Q: How can a small helical binder cover the nonpolar side chains of a protein's strands while also satisfying the backbone groups and charged loops around them? The target is the bacterial growth inhibitor PemK.

Its sequence is: MHKVGDIVLTPFPFTDLSGNKVRPALILGVQGGGDDVAVCFISSIPKNKSHKFDILIDSKDSYFPKTGLKLKSVIKATKIATLDKIVMLGKIGELDDKTMGKVKNVLKTYFEI

The starting minibinder is: DRFLYEVMSKLLSGEPKKSEEAINMLKRRGLSEDFIKEVESLAKKLQKVGSEDIPPEDVRQLYNILGKLRKFLEEEAANQ

A: Every statement about binding here rests on computed structures and outcomes, with no experimental data behind it. The binder's Met8 and Leu12 in helix 1, and Leu62 and Tyr63 in helix 4, gather around target Leu89, while a binder loop reaches target Pro24 and Leu69.

Q: What does glutamine in place of the binder's Arg60 do to recognition of the target?

A: Predicted recognition is essentially the same, so the starting design remains the current lead. Either side chain only grazes target Asn20 from helix 4.

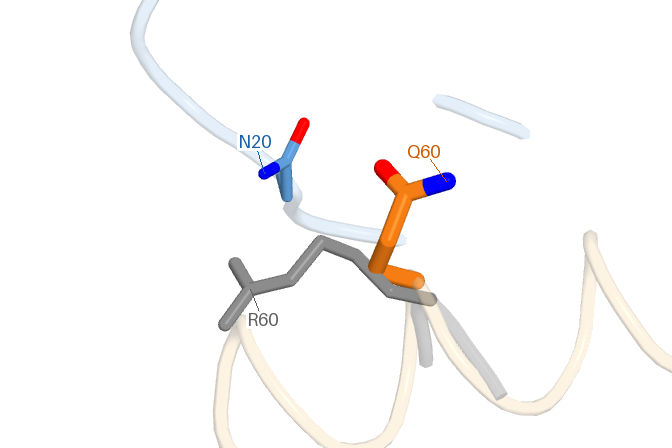
Glutamine (orange) in place of binder Arg60 (gray), beside target Asn20 (blue). Only one of the repeated predictions is pictured each time, with dashes for its possible hydrogen bonds; a bond that most other predictions lack is treated as absent in the text.

Q: Does the candidate with tyrosine in place of Pro56 bind more tightly than the current lead?

A: No, about as tightly in the prediction, and proline stays. This helix 4 proline rests against target Asn20, which tyrosine hardly reaches. The binder shifts, gaining packing on target Leu9 and Val22 but losing hydrogen bonds to target Asp6 and Gly68.

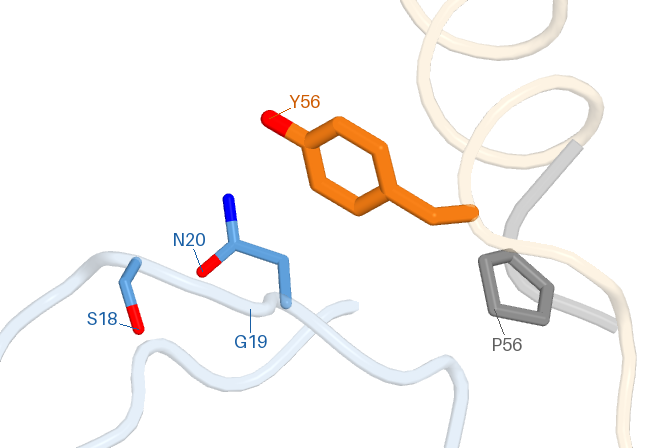
Tyrosine in place of Pro56 near target Ser18, Gly19 and Asn20, with the old binder laid onto the new pose.

Q: How does alanine in place of Glu52 change affinity?

A: Computed affinity is about level, and the lead is unchanged. The loop glutamate lies against target Pro24 and Leu69, whereas alanine merely brushes target Lys70. That suggests glutamate's packing contributes little here.

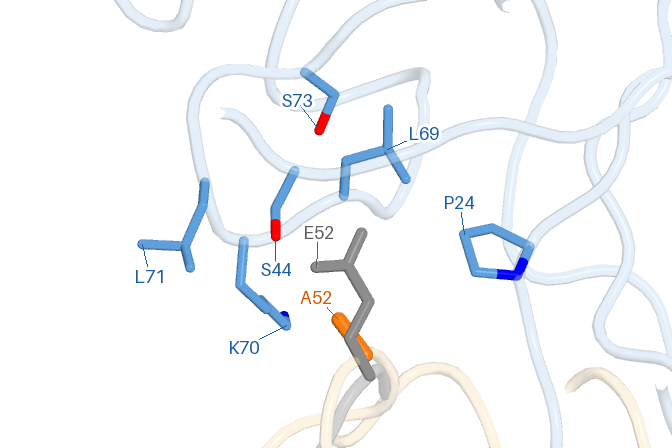
Alanine in place of Glu52, with target Pro24, Leu69 and Lys70.

Q: Could lysine in place of Leu66 boost binding?

A: Yes, it is predicted to, and this candidate becomes the lead. Leucine, on helix 4, only skims target Ile86, Met88 and Leu89. Lysine's amine hydrogen-bonds to the backbone of target Met88, which may help in this setting, although binder Arg70 loses its bond to target Ile86.

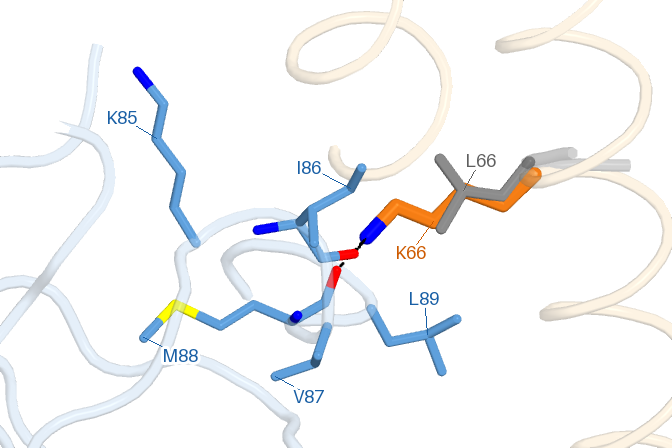
Lysine in place of Leu66, alongside target residues Lys85 to Leu89.

Q: Would glutamate in place of Tyr5 tighten or loosen the grip?

A: It tightens the modelled grip greatly and joins Lys66 in the lead. On helix 1, tyrosine lies against target Met1, His2 and Lys91 and hydrogen-bonds to target Asp6. Glutamate concentrates on Met1, packing there and bonding to its backbone.

Farther off, binder Glu52 gains a salt bridge to target Arg23 and hydrogen bonds to target Ser44, while binder Ser51 releases target Gly68 and Ile92. An acid may suit the target's amino terminus, but the changed loop contacts could also contribute.

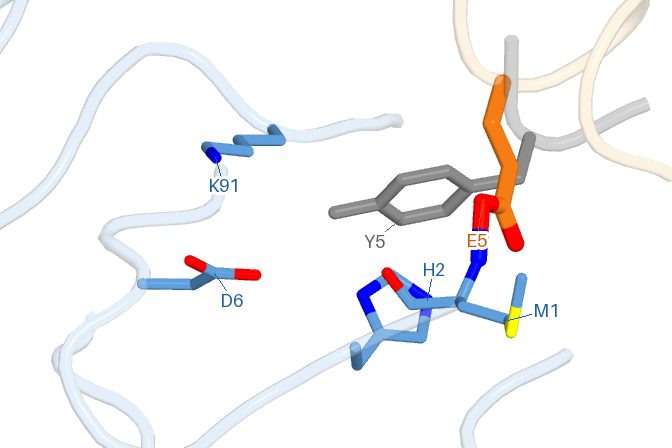
Glutamate in place of Tyr5, with target Met1, His2, Asp6 and Lys91.

Q: Can you help me understand how glutamine in place of Pro56 affects recognition?

A: It looks much the same in the model, so the lead stands. Packing moves from target Asn20 to Gly19. Binder Tyr63 gains contact with target Pro11, while binder Glu52 loses its salt bridge.

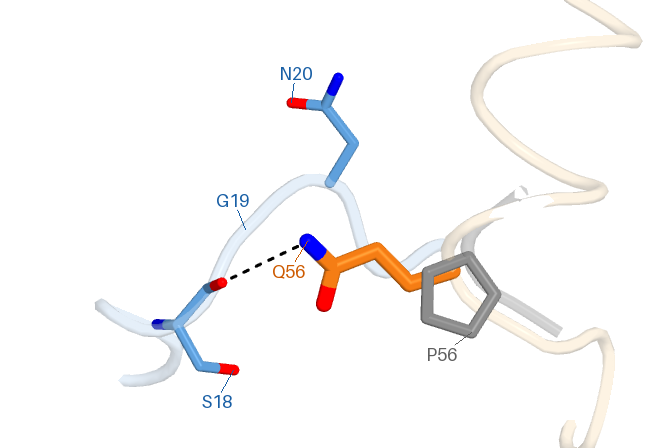
Glutamine in place of Pro56, near target Ser18, Gly19 and Asn20.

Q: Is binding tighter with tryptophan in place of Tyr63?

A: No, it is predicted to be less tight, and tyrosine stays. This helix 4 tyrosine packs against target Val87 and Leu89 and hydrogen-bonds to the Val87 backbone. Tryptophan adds contact with target Pro11 and Met88 but lacks that bond, so a well-placed hydroxyl seems worth more than a larger ring.

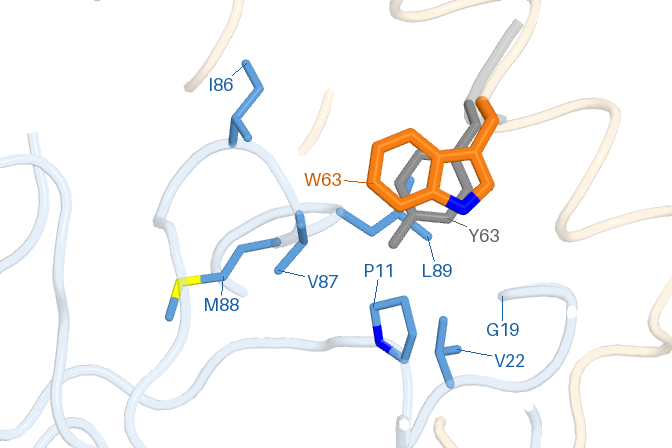
Tryptophan in place of Tyr63, with target Pro11, Val87, Met88 and Leu89.

Q: What happens to affinity with arginine in place of Lys66?

A: Expected affinity falls, so lysine is kept. In the current lead it bonds to the backbone of target Met88 and Leu89. Arginine bonds to target Ile86 and Met88 instead, and binder Glu52 loses its salt bridge. With the charge unchanged, the cause may be the shape of arginine's broad, flat tip.

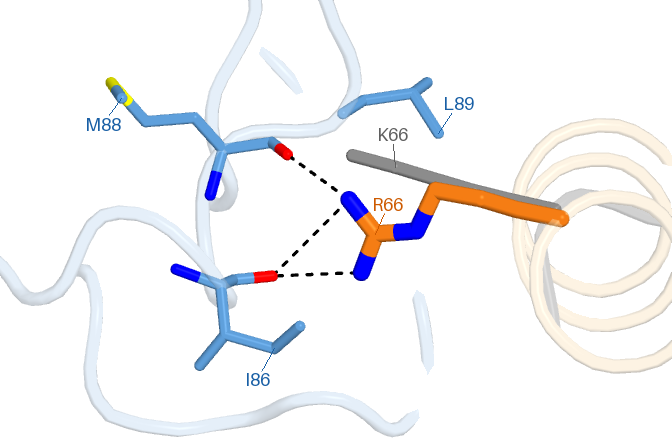
Arginine in place of Lys66, with target Ile86, Met88 and Leu89.

Q: Could tryptophan in place of Glu52 strengthen binding?

A: Yes, predicted binding improves, and the mutation is carried forward with Glu5 and Lys66. Glutamate's polar links to target Arg23 and Ser44 go. Tryptophan settles against target Leu9, Pro24, Lys70 and Ile92 and hydrogen-bonds to the backbone of target Gly68, while binder Asp53 gains a salt bridge to target Lys21. The large ring probably covers nonpolar surface that glutamate and alanine leave open.

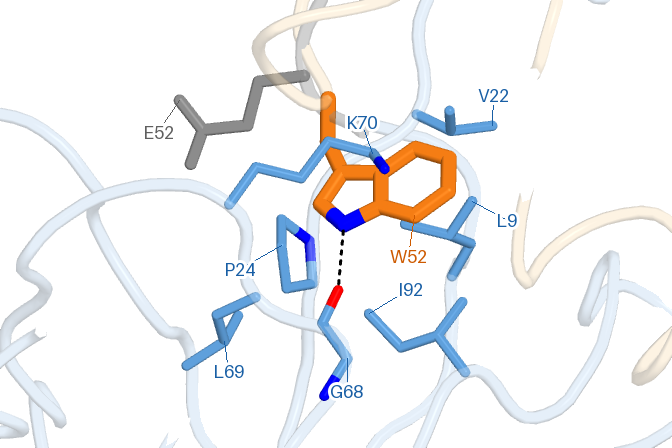
Tryptophan in place of Glu52, among target Leu9, Pro24, Gly68, Lys70 and Ile92.

Q: Would methionine in place of Arg70 tighten or loosen the hold?

A: Likely neither, by the prediction, and arginine stays. Methionine on helix 4 leans on target Ile86, which arginine scarcely meets. Binder Met8 loses its packing on target Leu89 and binder Asp53 its salt bridge, perhaps offsetting that gain.

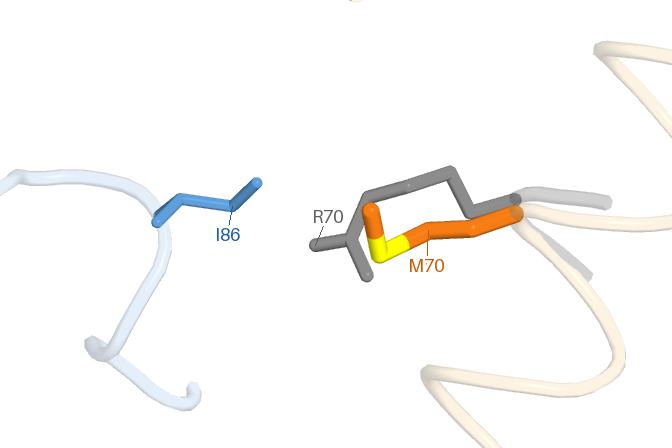
Methionine in place of Arg70, beside target Ile86.

Q: How does glutamine in place of Arg60 affect recognition in the current lead?

A: Computed recognition again hardly changes, and the lead holds. Arginine now hydrogen-bonds to target Asn20, while glutamine makes no lasting contact, so that bond appears dispensable.

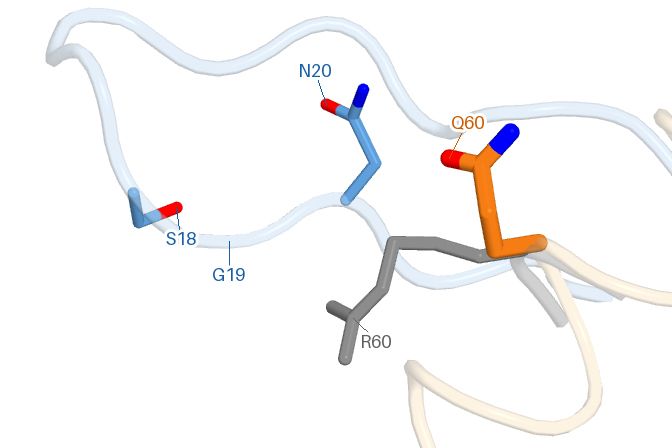
Glutamine in place of Arg60, near target Ser18, Gly19 and Asn20.

Q: Does restoring leucine in place of Lys66 give tighter binding?

A: No, it is modelled as about equally tight, and lysine remains. Leucine trades the backbone bonds for packing on target Leu89, and binder Arg70 regains its bond to target Ile86. Lysine's earlier advantage thus seems to depend on the rest of the interface, which now includes binder Glu5 and Trp52.

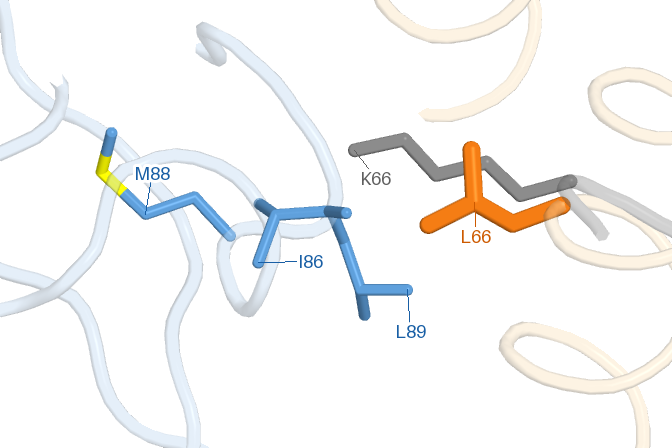
Leucine in place of Lys66, with target Ile86, Met88 and Leu89.

Q: How does serine in place of Arg60 change affinity?

A: It leaves predicted affinity about where it is and is not adopted. Serine also hydrogen-bonds to target Asn20, so arginine's length and charge seem unnecessary.

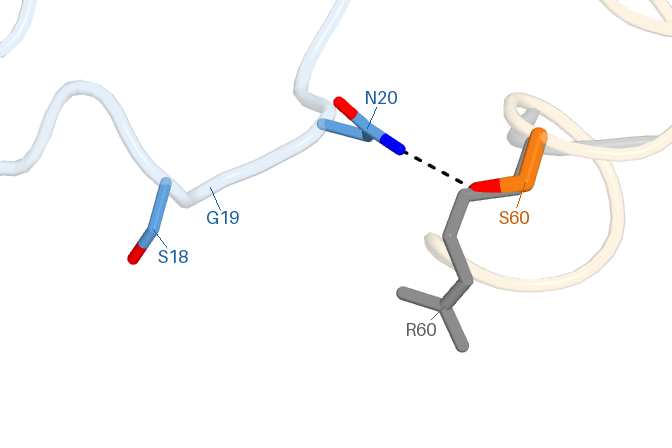
Serine in place of Arg60, near target Ser18, Gly19 and Asn20.

Q: Could aspartate in place of Pro56 boost binding?

A: No, binding is expected to stay level, and proline is retained. Aspartate exchanges packing on target Asn20 for a salt bridge to target Lys21, while binder Lys66 loses its bond to target Leu89. Pairing charges means shedding water, which may cancel the benefit.

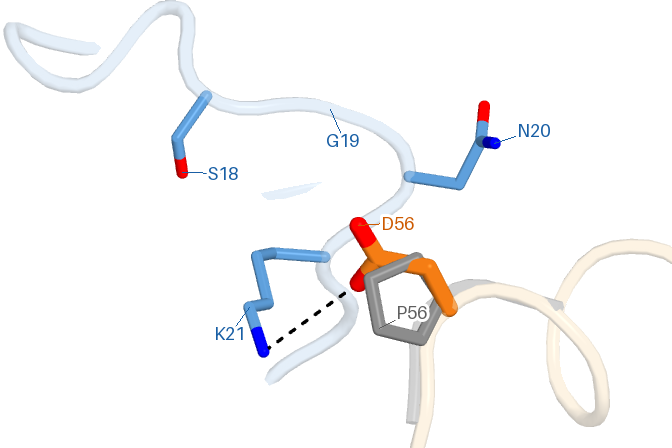
Aspartate in place of Pro56, alongside target residues Ser18 to Lys21.

Q: Would glutamate in place of Arg60 tighten or loosen the grip?

A: Neither, in the model, so the lead is unchanged. Glutamate only brushes target Asn20. Tolerance of a reversed charge suggests that the target asks little of this position.

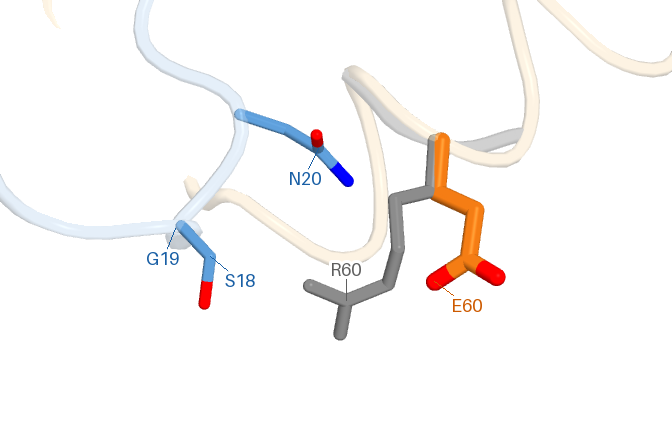
Glutamate in place of Arg60, near target Ser18, Gly19 and Asn20.

Q: What is the effect on recognition of phenylalanine in place of Leu12?

A: Predicted recognition suffers badly, and leucine stays. From helix 1, both side chains contact target Leu9, Leu89, Gly90 and Ile92. With phenylalanine, however, binder Met8 comes off target Leu89, and binder Ser9 loses its bond to the backbone of target Lys91. The bulkier ring may keep the helix from seating closely.

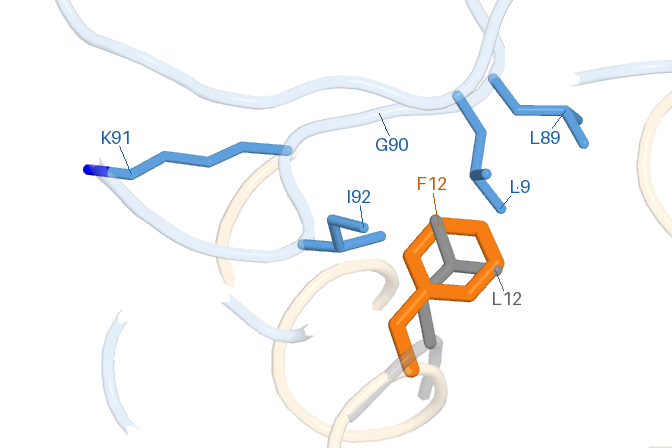
Phenylalanine in place of Leu12, with target Leu9 and Leu89 to Ile92.

Q: Does the candidate with serine in place of Ile54 bind more tightly?

A: No, far less tightly by prediction, so it is set aside. This loop isoleucine only grazes target Val22, and serine grazes target Asn20, so direct contacts do not explain the drop. Binder Met8, Asp53 and Lys66 all lose interactions, hinting that isoleucine supports the binder's own shape.

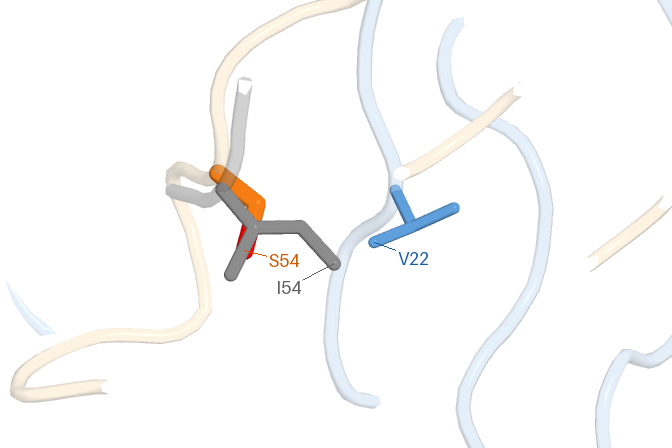
Serine in place of Ile54, beside target Val22.

Q: How does serine in place of Leu12 change affinity?

A: Computed affinity falls sharply, and leucine is kept. The candidate has no reliable placement on the target, so its contacts cannot be read. A small polar side chain presumably cannot replace leucine's cover of target Leu9, Leu89 and Ile92.

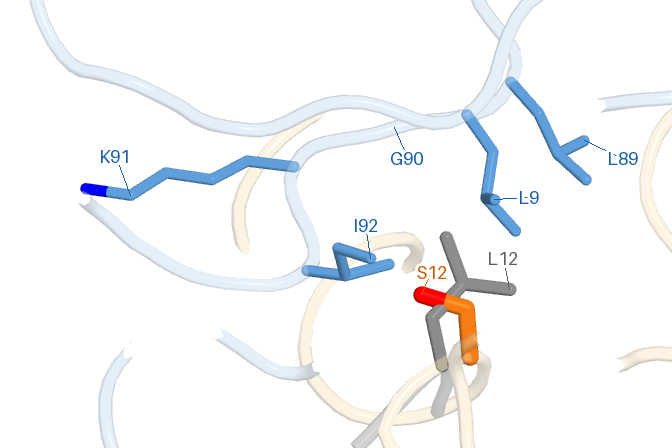
Serine in place of Leu12, laid onto the earlier design's pose, with target Leu9 and Leu89 to Ile92.

Q: Could threonine in place of Ser9 boost binding?

A: No, modelled binding stays level, and serine remains. Serine on helix 1 bonds to the backbone of target Lys91, which threonine hardly touches, so that bond alone appears unessential.

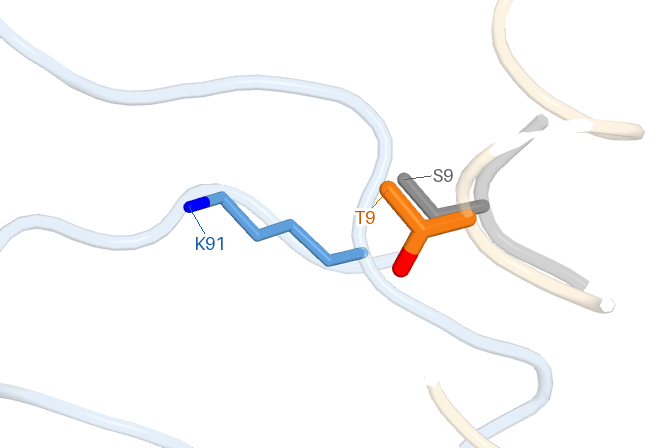
Threonine in place of Ser9, beside target Lys91.

Q: Which candidate comes out best overall?

A: The one with glutamate in place of Tyr5, tryptophan in place of Glu52 and lysine in place of Leu66. It is predicted to bind far better than the start, with a confidently modelled interface.

Its sequence is: DRFLEEVMSKLLSGEPKKSEEAINMLKRRGLSEDFIKEVESLAKKLQKVGSWDIPPEDVRQLYNIKGKLRKFLEEEAANQ

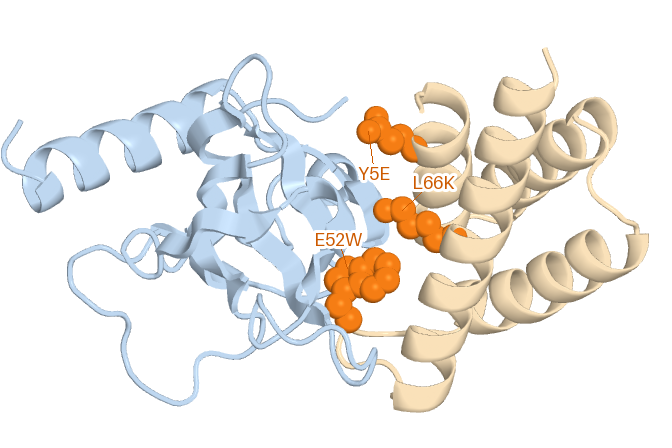
The whole final complex, with the target pale blue, the binder pale orange and the side chains that differ from the start as orange spheres.

Q: What does this target want from a binder?

A: The predictions favor closely fitted nonpolar cover of target Leu9, Leu89 and Ile92. On the binder, that means leucine at 12 and tryptophan at 52, supported by Met8 and Leu62. Around this core they favor side chains that hydrogen-bond to the target's backbone: glutamate at 5, tyrosine at 63 and lysine at 66, though leucine at 66 does about as well in the final setting.

They also favor keeping binder Ile54, despite its slight contact. They disfavor serine there, phenylalanine or serine at 12, tryptophan at 63 and arginine at 66. The mutations tried at binder positions 9, 56, 60 and 70 make little predicted difference.